The target is the chloroplast small ribosomal subunit protein uS15c from Mesangiospermae.

Target sequence: MVKNSFISIISQEQEEKEENKGSVEFQVFSFTNKIRRLTSHLGLHKKDFSSQRGLRIILGKRQRLLAYLSKKNRVRYKKLIGQLDIREPKTR

Starting minibinder sequence: SRQKVVRKLQSIIDVVEEIEADDEGRAARMERVITKMERLMVYLFVEEGMSEISRSVNRLLSAISLGEEEDAEKIREALEEIIRMAQ

In silico complex, binder last:
Amino acid sequence: MVKNSFISIISQEQEEKEENKGSVEFQVFSFTNKIRRLTSHLGLHKKDFSSQRGLRIILGKRQRLLAYLSKKNRVRYKKLIGQLDIREPKTR
Amino acid sequence: SRQKVVRKLQSIIDVVEEIEADDEGRAARMERVITKMERLMVYLFVEEGMSEISRSVNRLLSAISLGEEEDAEKIREALEEIIRMAQ
Repeated sequence: MVKNSFISIISQEQEEKEENKGSVEFQVFSFTNKIRRLTSHLGLHKKDFSSQRGLRIILGKRQRLLAYLSKKNRVRYKKLIGQLDIREPKTR
Repeated sequence: SRQKVVRKLQSIIDVVEEIEADDEGRAARMERVITKMERLMVYLFVEEGMSEISRSVNRLLSAISLGEEEDAEKIREALEEIIRMAQ
């Protein structure tokens, strides 16, 4: 399994360098940007049902990542939601 | 570094000033502002000690992206205030 591990390590290194530390946080940030832009787009194109579905999917993905991070590392989670001004739906 | 953040903010202000000077192509130039601010947010998230600056940029970016702030003069003034925070 050494050669498979070596190939896997190289692939993981490239992905980590491209996203750079905190890949969960980068995905949440990317989803947050997409949510904002899709929301603005749908304000102008209310009948774009494909984008409406995409928005719901992205909202769900972001919520699942936030839930994952809040259980794995509270310090990272609190930093992320504070910087993006995201409300916690469950904590209170 | 803080100096790099200031230079990036000044680059964004340059695009906003183009909108103030000439309203032709406002939508395309505003998209450039949004894109530059998104890239700045990535940089700020990686840098340590930038929490207050990052929150201010995020709030302005959110307002622009949601269409809640469209006035180029107000956007420029907000960016200049963030530069003062970074200095």

All structures are computed, and each change in binding reflects how a prediction rates that variant's interface, not a measurement.

## Design 1: F45→D

F45→D, in binder helix 2, is predicted to weaken binding relative to the start. A large aromatic ring gives way to a short, charged side chain. Neither version is placed reliably on the target, so lost nonpolar packing is only a possible cause.

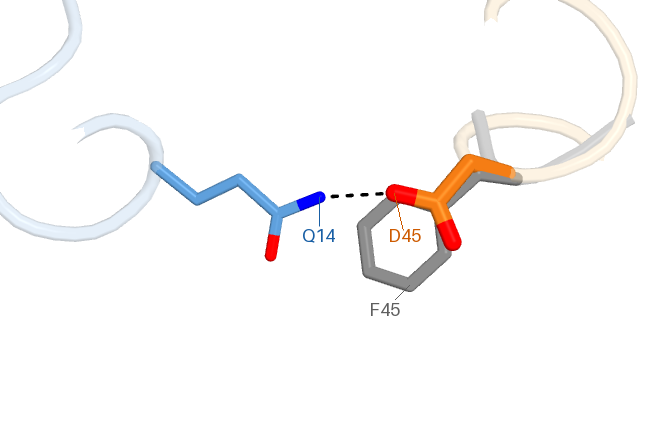
F45→D near target Q14, with the earlier binder overlaid on the new pose, the old side chain in gray, the new one in orange and target residues in blue. Throughout, dashed lines are the polar contacts of just the one model drawn; the text goes by what most predictions agree on, which may be fewer bonds.

## Design 2: E38→D

E38→D, also in helix 2, is computed to be unfavorable. Aspartate keeps the negative charge but is one carbon shorter. Reach may matter here, though both poses are too uncertain to identify a lost contact.

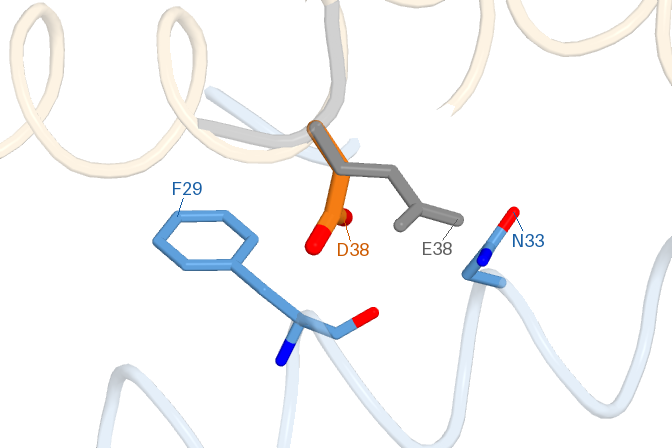
E38→D with target F29 and N33, the earlier binder overlaid on the new pose.

## Design 3: L61→K

With L61→K in helix 3, the design is predicted to bind worse. A branched hydrophobic residue becomes flexible and positively charged. The site may prefer a nonpolar group, but neither complex is dependable enough to show why.

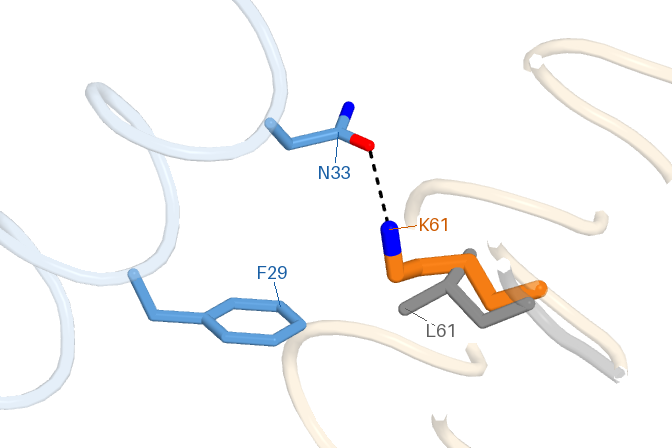
L61→K with target F29 and N33, the earlier binder superimposed on the new pose.

## Design 4: I34→M

I34→M leaves predicted binding about the same. This helix 2 position stays hydrophobic while losing its branch, and the binder's placement remains unresolved. The starting sequence is still the running best.

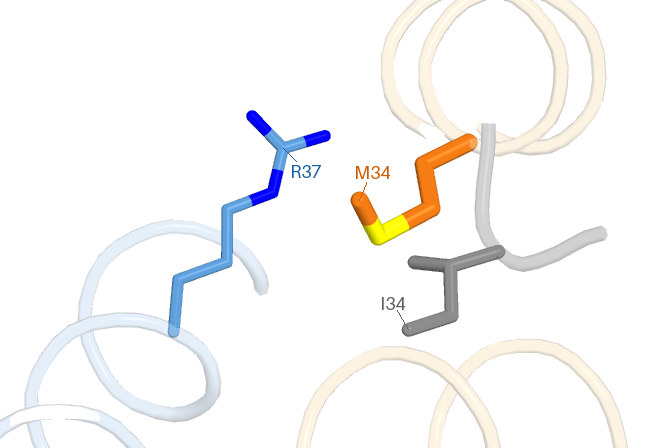
I34→M shown with target R37.

## Design 5: S51→H

S51→H, in helix 3, is computed to be roughly neutral. A small hydroxyl group is exchanged for a larger polar ring, with no trustworthy contacts to compare on either side. Serine stays.

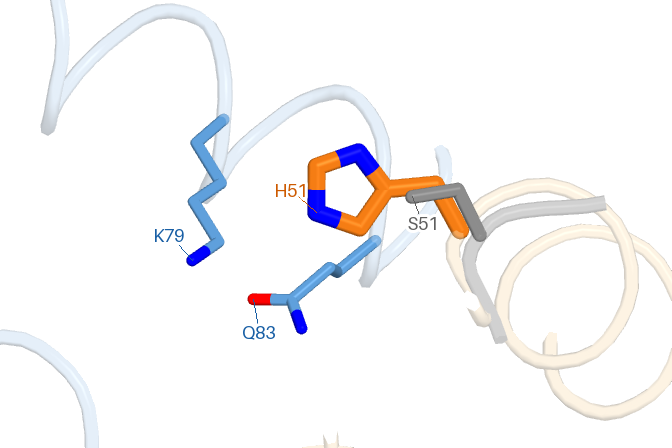
S51→H shown with target K79 and Q83.

## Design 6: V42→L

V42→L, in helix 2, is predicted to strengthen binding. The previously uncertain complex takes on a defined arrangement, with binder L42 resting against target F26 and F29. Leucine extends one carbon farther than valine, and that reach plausibly lets it meet the aromatic rings. This design becomes the running best.

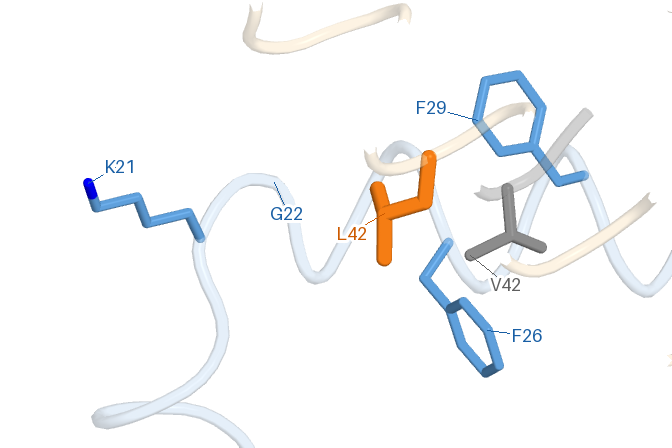
V42→L with target K21, G22, F26 and F29.

## Design 7: L66→E

The helix 3 mutation L66→E is computed to be unfavorable. In the running best, binder L66 lies against target R36 and T39 and has a backbone hydrogen bond to target S40. With glutamate, the docking becomes uncertain. Although an acid near arginine looks attractive, leucine's nonpolar packing seems more useful here, and L66 is retained.

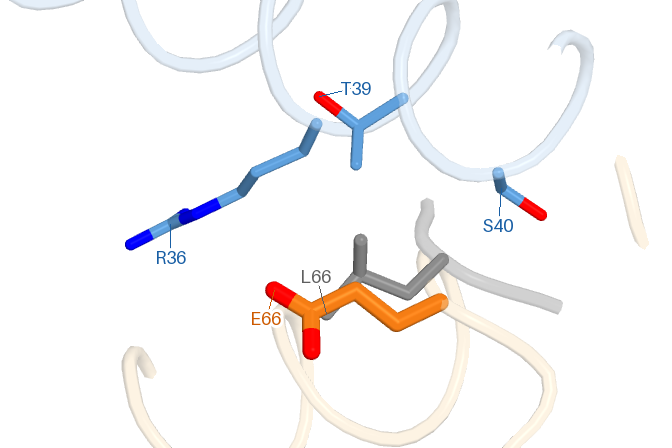
L66→E with target R36, T39 and S40.

## Design 8: V46→S

The design carrying V46→S in helix 2 is predicted to bind better and becomes the running best. Valine only grazes target K79, and serine makes no consistent contact.

Elsewhere, binder E38 and L61 gain packing against target F29, and binder L66 against target R37. Binder E31 loses its salt bridge to target R37, binder E38 its packing against target N33, and binder N58 its hydrogen bond to target R36. The benefit may come from the interface resettling around F29.

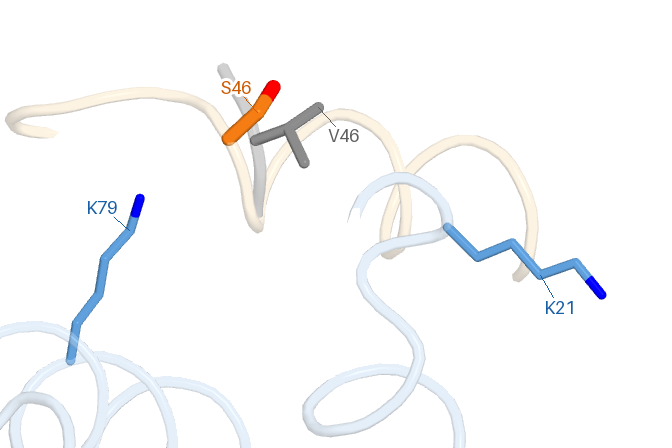
V46→S with target K21 and K79.

## Design 9: S65→D

S65→D, in helix 3, is computed to be favorable. Serine has no lasting partner on the target, whereas aspartate forms a salt bridge with target R37. Placing a negative charge beside this basic stretch of helix likely explains the gain. D65 is carried forward with L42 and S46.

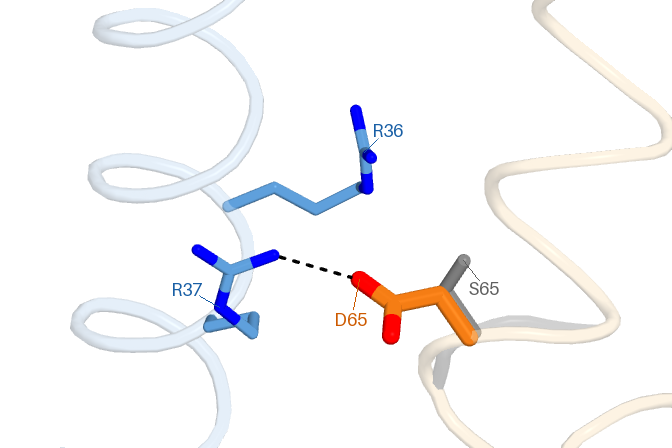
S65→D with target R36 and R37.

## Design 10: R55→L

R55→L, in helix 3, is predicted to weaken binding sharply. Binder R55 lies against target D85, forms a salt bridge with it and hydrogen-bonds to the backbone of target G82. Leucine keeps only the packing. Binder F45 also loses contact with target F26, while binder Y43 meets target K17. The missing polar interactions probably account for much of the cost, and arginine stays.

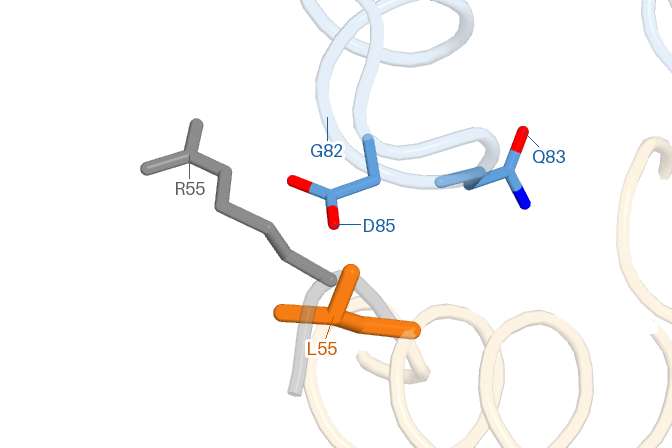
R55→L with target G82, Q83 and D85.

## Design 11: L61→Y

With L61→Y, the design is predicted to bind far worse. Binder L61 reaches from helix 3 to target F29, but the tyrosine variant has no reliable placement. Its larger, hydroxyl-bearing ring may not fit. Together with the lysine result, this suggests a site suited to a medium-sized nonpolar residue.

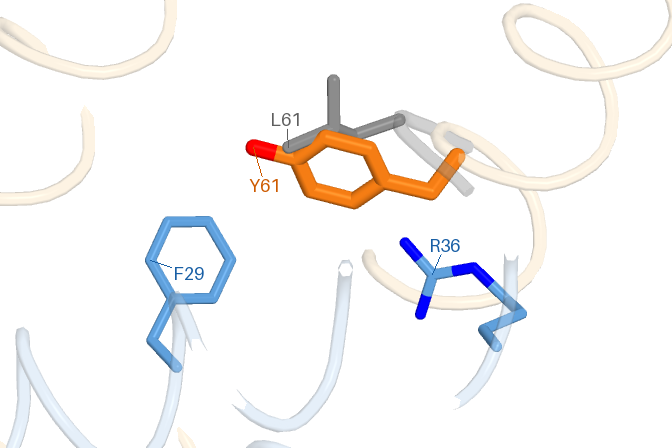
L61→Y with target F29 and R36, the variant overlaid on the earlier pose.

## Design 12: S62→Y

S62→Y, next along helix 3, is computed to be strongly unfavorable. Serine touches target R36 and hydrogen-bonds to it. Tyrosine keeps both interactions and adds a hydrogen bond to target N33, while binder E38 gains a salt bridge to target R37. These contacts do not explain the decline, and the running best is unchanged.

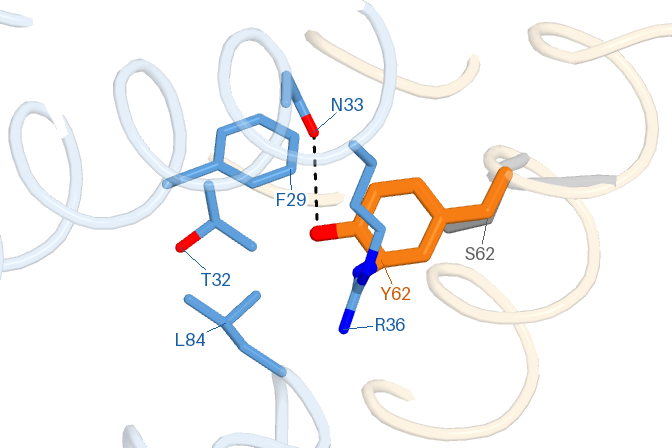
S62→Y with target F29, T32, N33, R36 and L84, the earlier binder overlaid on the new pose.

## Design 13: E38→L

A large loss of binding is predicted for E38→L in helix 2. Binder E38 sits against target F29, which might seem to invite leucine, yet the variant cannot be docked with confidence. Since aspartate also fares worse, the position may need both glutamate's length and its charged tip.

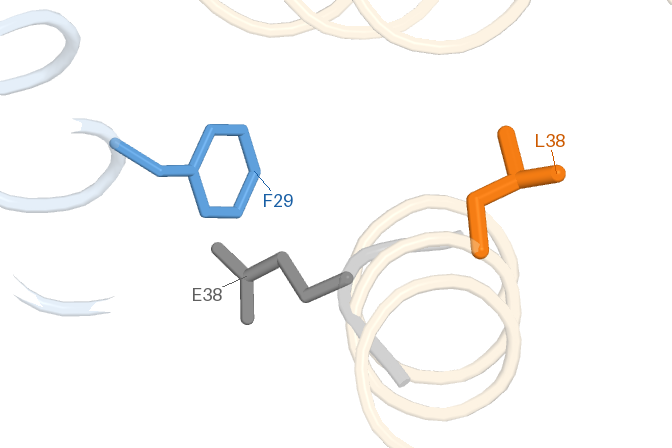
E38→L with target F29, the variant superimposed on the earlier pose.

## Design 14: S54→I

S54→I, in helix 3, is predicted to strengthen binding greatly. Serine both touches and hydrogen-bonds to target Q83. Isoleucine keeps the packing, and binder S51 now supplies a hydrogen bond to Q83. Binder E38 gains a salt bridge with target R37, and binder F45 trades contact with target Q83 for target G22.

A larger nonpolar surface against Q83, with a neighbor satisfying its amide, is a plausible source of the gain. I54 joins the running best.

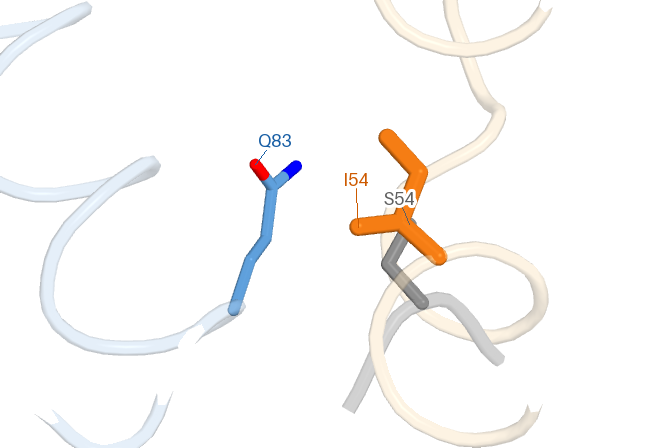
S54→I shown with target Q83.

## Design 15: M41→A

The helix 2 mutation M41→A is computed to be highly unfavorable. Binder M41 presses against target F29, and trimming it to a methyl group leaves the complex poorly defined. Alanine is probably too short to cover the ring, and methionine is kept.

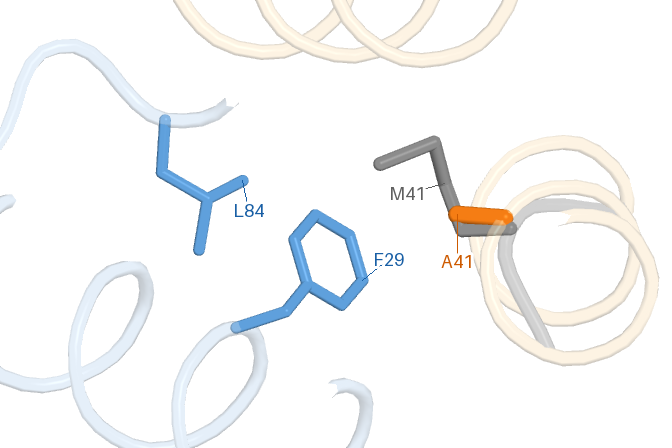
M41→A with target F29 and L84, the variant overlaid on the earlier pose.

## Design 16: L42→Q

With L42→Q in helix 2, predicted binding is essentially unchanged. Glutamine contacts target F26 just as leucine does. Both extend farther than valine, which suggests that reach matters more here than strict hydrophobicity. The running best keeps L42.

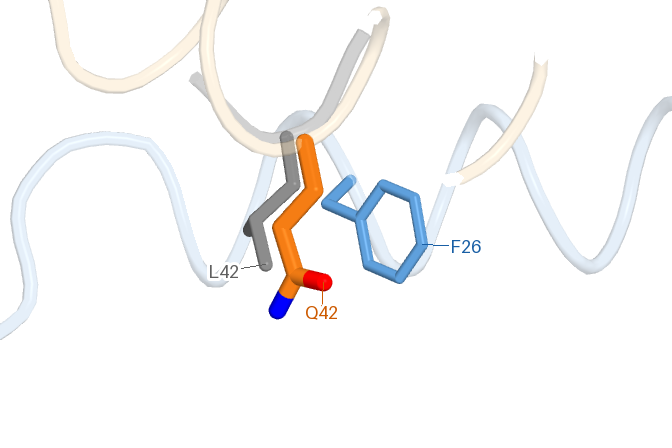
L42→Q shown with target F26.

## The resulting binder

The best design overall carries V42→L + V46→S + S54→I + S65→D and is predicted to bind far better than the start, with a confidently modelled interface.

Final sequence: SRQKVVRKLQSIIDVVEEIEADDEGRAARMERVITKMERLMLYLFSEEGMSEIIRSVNRLLSAIDLGEEEDAEKIREALEEIIRMAQ

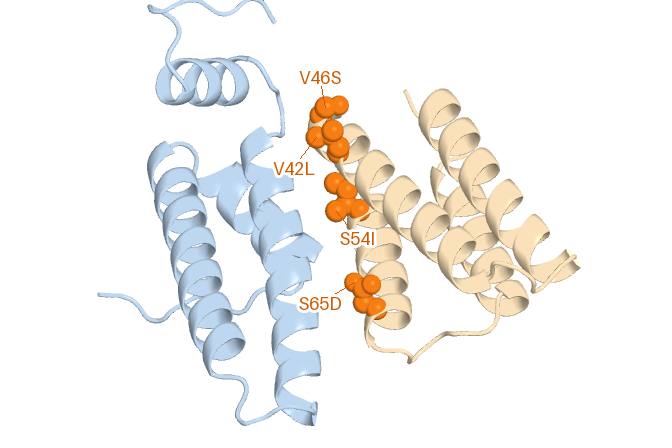
The whole final complex, with the target in pale blue, the binder in pale orange and the side chains of V42→L + V46→S + S54→I + S65→D as orange spheres.

The predictions favor a binder that covers the target's aromatic F26 and F29. Binder E38, M41, F45 and L61 gather around F29, and F45 also spans target G22, E25, F26 and L80. This patch appears to suit an aromatic ring at binder position 45, a long nonpolar chain at 41 and leucine at 61. Either leucine or glutamine at 42 reaches target F26.

At target R36 and R37, the predictions favor selectively placed acids. Binder D65 forms salt bridges with both, and E38 with R37, while a small S62 and a nonpolar L66 lie against R36. Toward the other end of the site, target Q83 is best served by packing from binder I54 alongside a hydrogen bond from S51. Binder N58 meets target L84, and binder R59 pairs with target D85. Arginine is also preferred to leucine at binder position 55, although it is not among the final model's contacts.

The computed results argue against putting charge at binder positions 45, 61 or 66, bulky rings at 61 or 62, shorter side chains at 38 or 41, or leucine in place of the charged residues at 38 and 55.